# Design review: a minibinder against a HIT family protein

The target was a HIT family protein.

Target sequence: MGRRCNVADSTDCVFCRIVRGEAPALVVAETRLSLALLDLQPLAAGHCLVISRRHEAWWHDLTAEETTDLFGLARRVARRIKRAYRPDFVATYARGRRIPHVHLFLVPSFAGDPVDRHFNALEGWQEGAGTLAALAEPARRAEVAARLAAIDDD

Starting binder sequence: GEGPVRPRAYARRQGGFTIHIVEIRDPREDLPPLLMHLRSRRLARRAARRLAAARSDEEVDRVILAALAQ

The two are predicted to dock like this:
Amino acid sequence: MGRRCNVADSTDCVFCRIVRGEAPALVVAETRLSLALLDLQPLAAGHCLVISRRHEAWWHDLTAEETTDLFGLARRVARRIKRAYRPDFVATYARGRRIPHVHLFLVPSFAGDPVDRHFNALEGWQEGAGTLAALAEPARRAEVAARLAAIDDD
Amino acid sequence: GEGPVRPRAYARRQGGFTIHIVEIRDPREDLPPLLMHLRSRRLARRAARRLAAARSDEEVDRVILAALAQ
């Protein structure tokens, strides 16, 4: 049985503890449904996390209202980061492998910084031959697109 | 006070929980204050006292980091 986090383990979740006031945090903005926190090990000045208040592992499992609220707060914080630190852009992504509680990363990016170099290295790997080349073939891409389009949203 | 920041400790109720906050205003900036959430009133009051006594930005940073480690 695979580990279902995530909802079941909210008592052990650091983000849930922050929401409940049981773990410390630097809060830069908040809404009724979401919190924006300064990352405690920032990759760049202004590196923030935007988290849902409700314990849910993946952002696509939030309600529509929660999703709109989460990304609205992220947009507001990213604009503050742009104004305060003038990065080239704010890289925005979600992972949940280590802590399956919705958190968006907001990472200011400057040309040539370590994060920029890591993303560039990933792109170089993507361009390499091997197992990824089969995914780029036109027939395979058409199959994937058709499969996704056929999935019922109900 | 005379140091780089103006701390204020208080508590707020949020969703049935008590959140202990140190509000950290930098009078040199026209920005909203930074809100540090801490686990207890005692920790919030201690962090606020230490922030009020800080004489430099480096000292402010050390107090914040120590409080967040609690």

All structures and outcomes described here were predicted by computation, and none was measured.

## 1. R12F/L35F/L68A

In the starting binder, which was the first reference, R12 on strand 1 formed a salt bridge with target E30. Binder L35 on strand 3 paired backbone to backbone with target V27, and L68 on helix 2 rested on target P24, A25 and L26.

The binder bearing R12F/L35F/L68A was predicted to underperform the reference by a wide margin. It could not be placed reliably on the target. Losing both a charge pair and a hydrophobic contact may have been responsible, but the three mutations could not be separated.

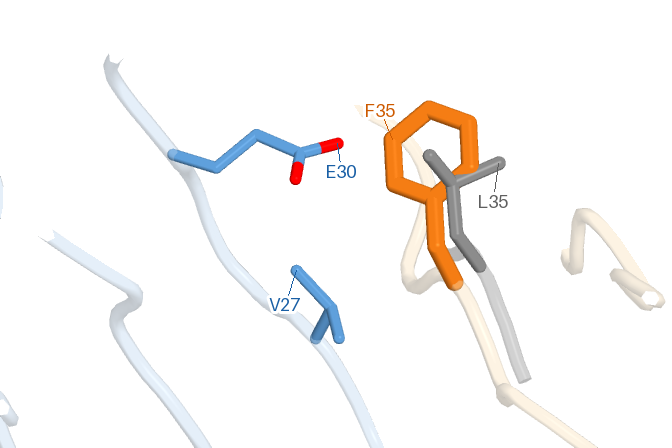
Binder L35F near target V27 and E30, with the old side chain in gray, the new one in orange and target residues in blue. Dashes in these pictures mark polar contacts in a single prediction; only those that persist from model to model count as bonds in the text.

## 2. L35Y

Binder L35, whose backbone was hydrogen-bonded to that of target V27, was mutated alone. The L35Y substitution enhanced predicted affinity, and this mutant became the reference.

Y35 kept the backbone bond and gained no contact. The only addition was binder R12 coming close to the like-charged target R53, so the contacts did not explain the improvement.

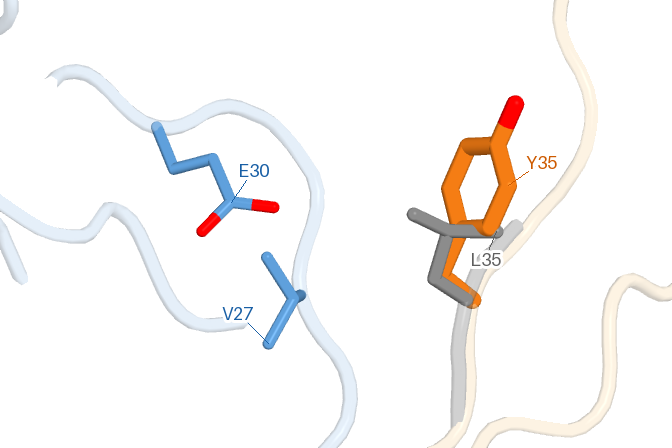
Binder L35Y with target V27 and E30.

## 3. F17A/P33S

Binder F17 on strand 2 lay against target R20, while P33 sat in a loop with no lasting target contact. Next to the reference, the F17A/P33S variant was predicted to bind worse.

A17 still touched target R20, and S33 stayed out of the interface. An aromatic ring can cover much more of an arginine than a methyl group can, which may explain the loss, though removing the proline could also have loosened the loop.

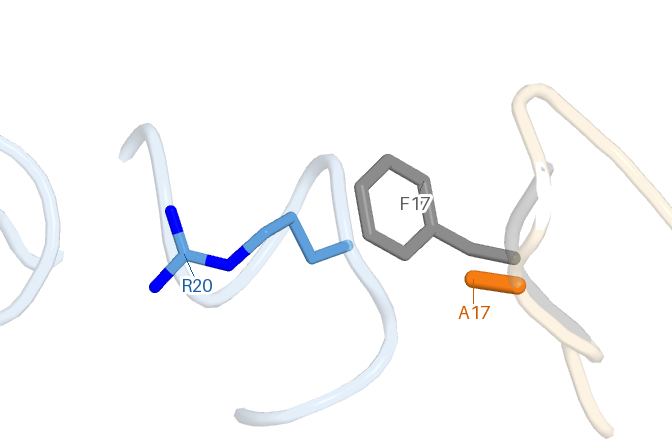
Binder F17A beside target R20.

## 4. I64L/A67L

On binder helix 2, I64 packed against target L26 and A67 grazed target P24. The binder bearing I64L/A67L underperformed the reference in the prediction.

L64 no longer held a contact, and L67 still only grazed target P24. Binder L68 gained target L40, while binder R39 lost target A23. The helix may have settled differently, giving up packing at position 64 with little return from the larger residue at 67.

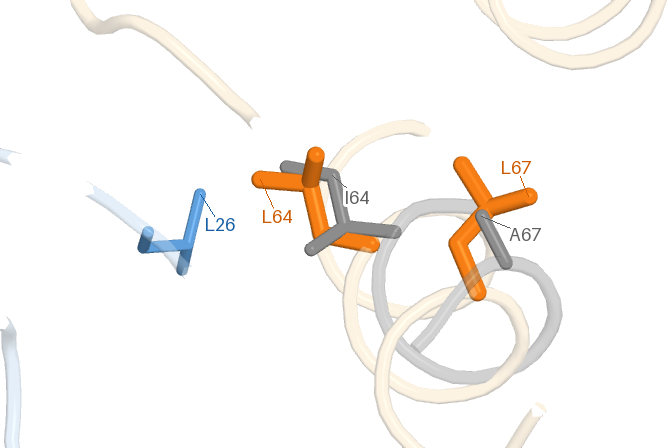
Binder I64L and A67L with target L26.

## 5. F17E/H37I

Binder F17 leaned on target R20. H37 on strand 3 paired with the backbone of target A25 and packed against target V27. The F17E/H37I substitutions sharply reduced predicted affinity.

No dependable binding mode emerged. Glutamate could in principle pair with the target arginine, but any such benefit was apparently outweighed by the loss of one or both rings.

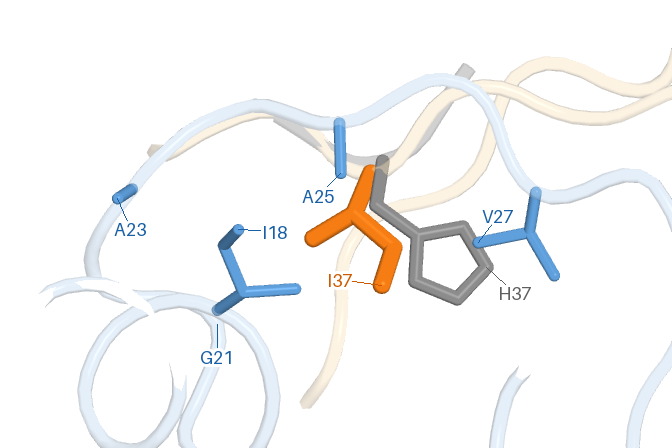
Binder H37I with target I18, G21, A23, A25 and V27.

## 6. L38F

Binder L38 on strand 3 made only glancing contact with target G21 and P24. Next to the reference, the L38F variant was predicted to bind far worse.

Its position on the target was uncertain. Since this was a single mutation, position 38 evidently mattered more than its light contacts suggested. A rigid ring may have crowded the binder's own packing or disturbed the strand that paired with the target.

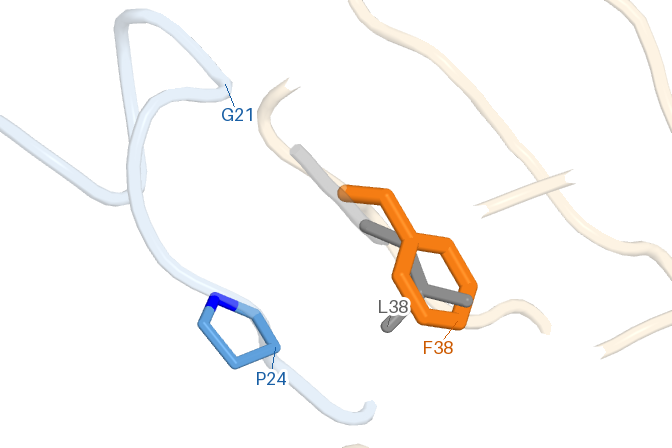
Binder L38F near target G21 and P24.

## 7. Q14I/L38H

Binder Q14 on strand 1 rested against target R53, and L38 skimmed target G21 and P24. The binder bearing Q14I/L38H was computed to fall far short of the reference.

The complex could not be modelled with confidence. As with L38F, a ring at position 38 may have fitted poorly, although removing a polar side chain beside target R53 could have contributed.

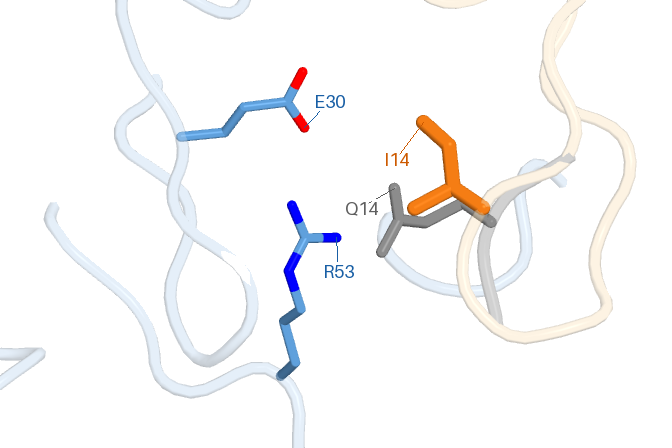
Binder Q14I with target E30 and R53.

## 8. H37M

Binder H37 shared a backbone hydrogen bond with target A25 and lay against target V27. The H37M substitution greatly reduced predicted affinity.

No reliable contacts could be assigned. Methionine offers the same backbone groups as histidine, so the side chain was the likely cause. The site may prefer a flat ring to a flexible hydrophobic chain.

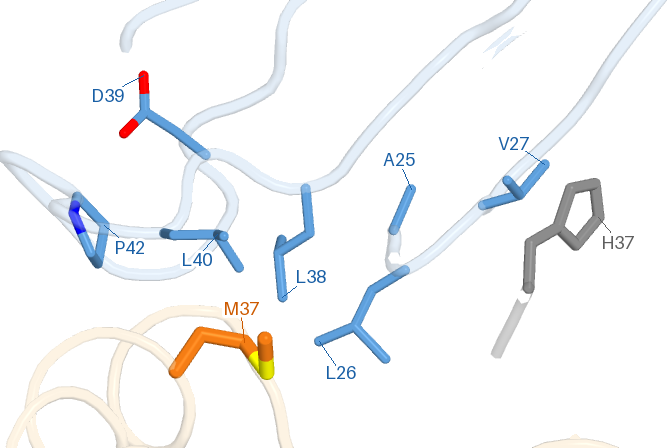
Binder H37M, laid onto the earlier design's pose, with target A25, L26, V27, L38, D39, L40 and P42.

## 9. R12L/R39N/A67L

Binder R12 formed a salt bridge with target E30 while sitting close to target R53. R39, in the loop after strand 3, lay along target E22, A23 and P24, and binder A67 brushed that same proline. Next to the reference, the R12L/R39N/A67L variant was expected to bind much worse.

It found no well-defined placement. Both mutants that removed R12 fared badly, suggesting that the salt bridge was worth the nearby repulsion, but each carried other mutations.

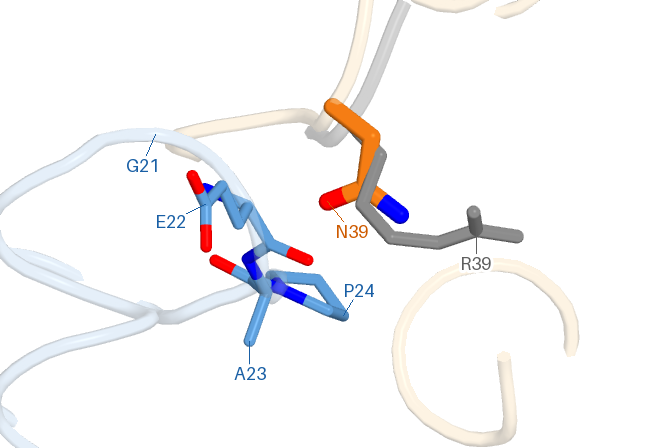
Binder R39N with target G21, E22, A23 and P24.

## 10. F17W/I19Y

F17 and I19, on binder strand 2, both packed against target R20. The binder bearing F17W/I19Y was predicted to underperform the reference.

W17 stayed on target R20. Y19 instead touched target V19 and G21, and hydrogen-bonded to the V19 backbone and to target R53. Binder Q14 lost its packing on that arginine. The new bonds may not have repaid the lost packing and the cost of stripping water from polar groups.

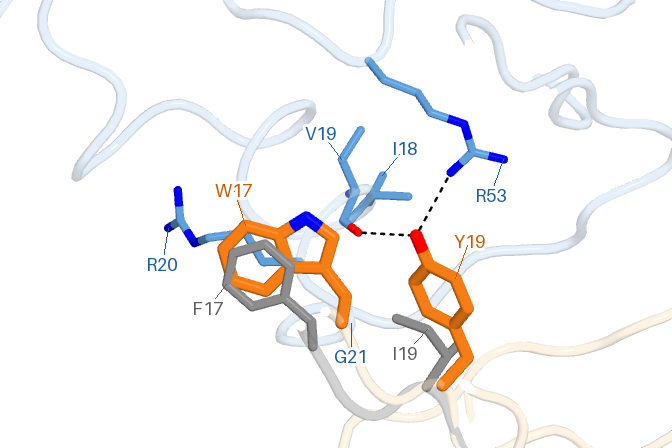
Binder I19Y and F17W with target I18, V19, R20, G21 and R53.

## 11. L34F/A67L/L68Y

Binder L34 on strand 3 contacted target L26. On helix 2, A67 just reached target P24, and L68 covered target P24, A25 and L26. The L34F/A67L/L68Y substitutions strongly reduced modelled affinity.

The binding geometry was left unresolved. Enlarging three side chains around one small patch probably overfilled it, though no single mutation could be blamed.

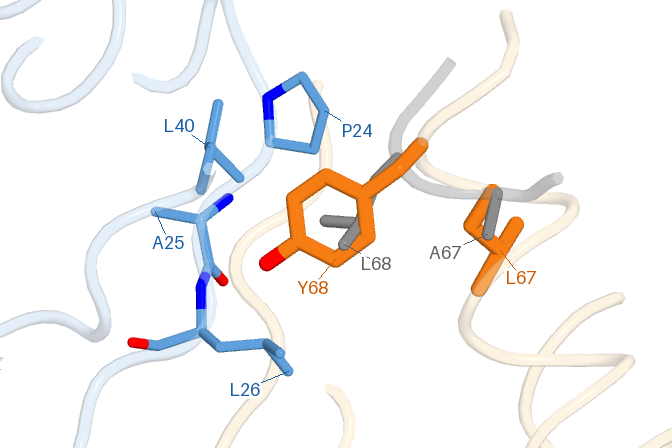
Binder L68Y and A67L with target P24, A25, L26 and L40.

## 12. H37W/L68M

Binder H37 paired with target A25 and touched target V27, while L68 sat on target P24, A25 and L26. Next to the reference, the H37W/L68M variant was predicted to bind better. It became the reference, carrying L35Y forward as well.

W37 kept the backbone bond and spread across target I18, V27 and L35. M68 kept the leucine's contacts and also reached target L40. Binder Q14 exchanged its packing on target R53 for hydrogen bonds to that residue and the target V19 backbone. Fuller coverage of hydrophobic surface was the likely benefit, but this mutant alone could not divide the credit.

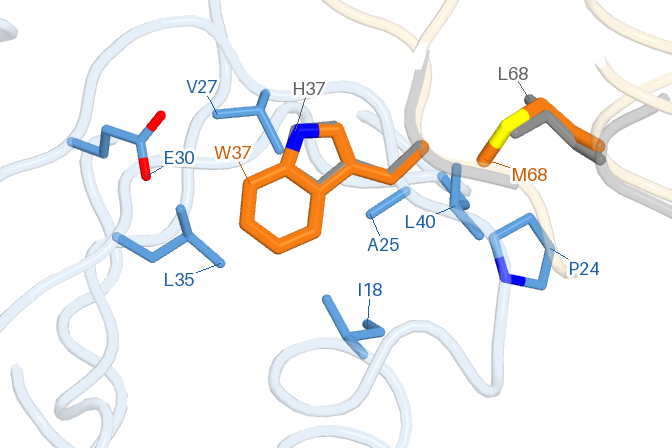
Binder H37W and L68M with target I18, P24, A25, V27, E30, L35 and L40.

## 13. R39H/M68I

Binder R39 now touched target E22 and A23, and M68 spanned target P24, A25, L26 and L40. The binder bearing R39H/M68I was computed to underperform the reference.

H39 retained only target E22, and I68 only target P24 and L26. Both replacements were shorter, so reduced reach at either site could have accounted for the decline.

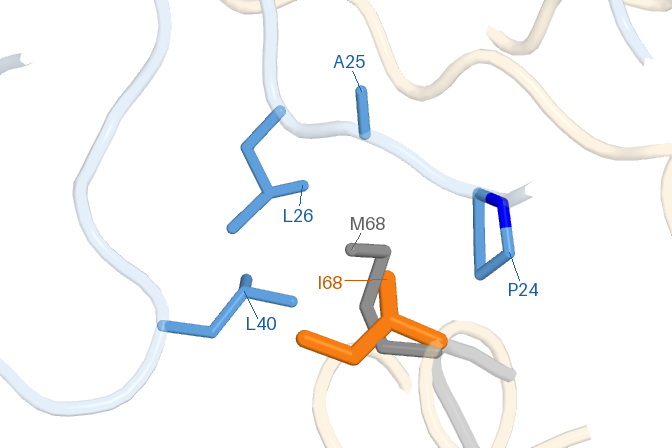
Binder M68I with target P24, A25, L26 and L40.

## 14. Q14E/M36W/M68W

Binder Q14 hydrogen-bonded to target R53 and the target V19 backbone. M36 on strand 3 lay on target L26, and M68 on target P24, A25, L26 and L40. The Q14E/M36W/M68W substitutions reduced predicted affinity by a large margin.

E14 formed a salt bridge with target R53 but lost the backbone bond, plausibly because a carboxylate cannot donate a hydrogen bond. Both tryptophans touched the same residues as the methionines had. The contacts hardly explained so large a drop, although two bulky rings around target L26 may have strained the fit.

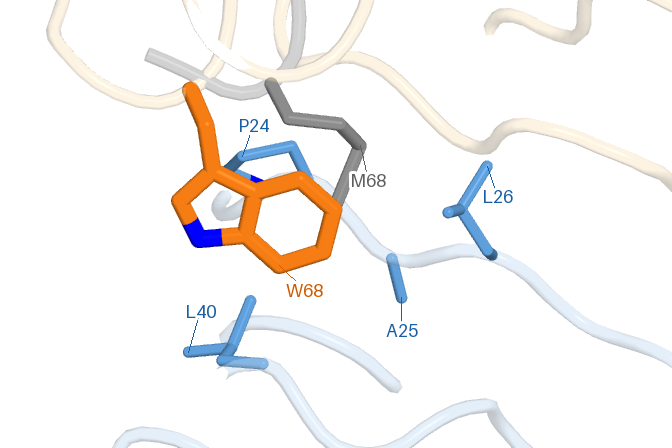
Binder M68W with target P24, A25, L26 and L40.

## 15. L31G/R39T/A69Q

Binder L31, in a loop, and A69, on helix 2, had no persistent target contacts, while R39 rested on target E22 and A23. Next to the reference, the L31G/R39T/A69Q variant was predicted to bind better, and all three mutations passed into the new reference.

T39 touched the same two target residues, and G31 and Q69 remained off the interface. The contacts left the gain unexplained, and it may have arisen in the binder's own conformation.

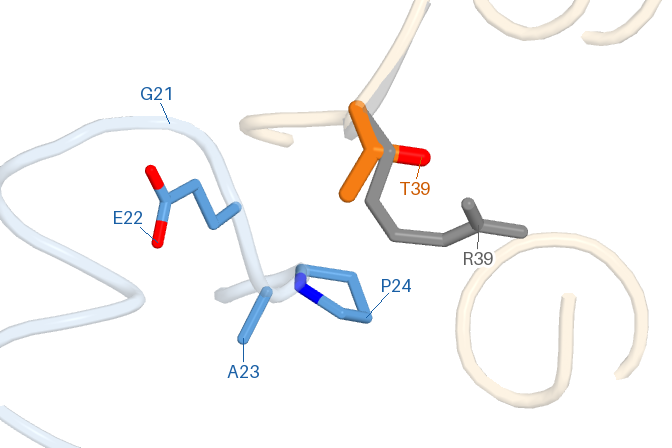
Binder R39T with target G21, E22, A23 and P24.

## 16. W37H

This mutation restored histidine where binder W37 covered target I18, V27 and L35 and paired with the target A25 backbone. The binder bearing W37H was predicted to underperform the reference, so W37 stayed.

H37 kept the backbone bond but packed only against target V27, and binder Q14 lost its hydrogen bonds to target V19 and R53. This reversal isolated a benefit of tryptophan, whose larger ring probably filled the hydrophobic patch and helped position Q14.

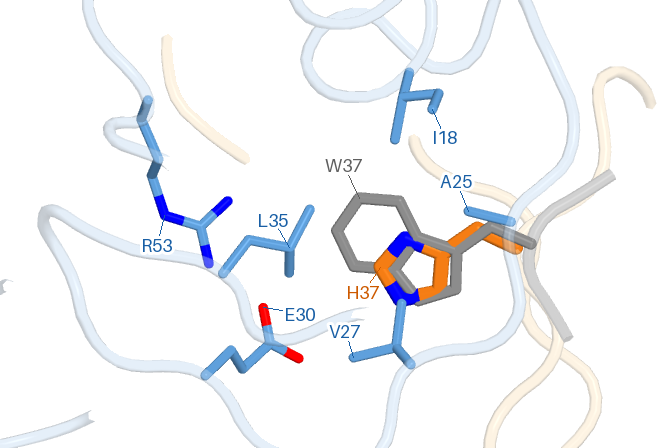
Binder W37H with target I18, A25, V27, E30, L35 and R53.

## The resulting design

The best design was mutant 15, which differed from the start by L31G/L35Y/H37W/R39T/L68M/A69Q. It was predicted to bind far better than the starting binder, and its interface was modelled with confidence.

Final binder sequence: GEGPVRPRAYARRQGGFTIHIVEIRDPREDGPPLYMWLTSRRLARRAARRLAAARSDEEVDRVILAAMQQ

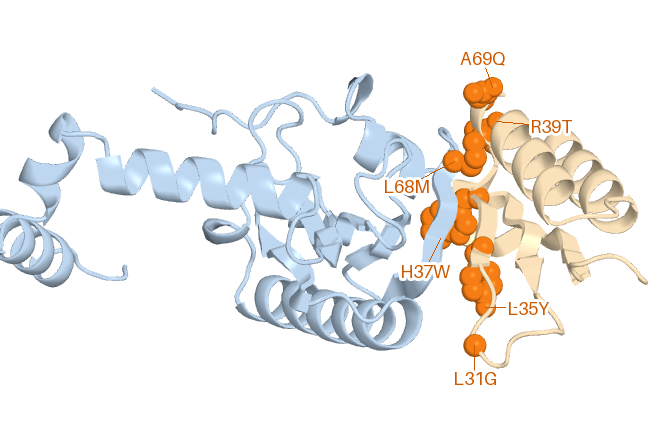
The whole final complex, with the target in pale blue, the binder in pale orange and the side chains that differ from the start as orange spheres.

## What this target wants from a binder

The predictions favored a binder strand paired with the backbone of target V27 and A25 through positions 35 and 37. The best-supported side chains there were tyrosine at 35, for reasons that remained unclear, and tryptophan at 37, covering target I18, V27 and L35. Around target L26, they favored medium-sized hydrophobic residues: binder L34, M36, I64 and M68, the last also reaching target L40.

At the edges, the best design kept binder R12 for a salt bridge with target E30, Q14 for hydrogen bonds to target V19 and R53, F17 and I19 against target R20, and a compact T39 on target E22 and A23. These choices, like those around target L26, were varied only in combination and were less certain.

The predictions most clearly disfavored methionine at binder position 37 and phenylalanine at 38. More tentatively, they argued against crowding aromatic residues around target L26, shortening residue 68, or replacing binder R12 or F17.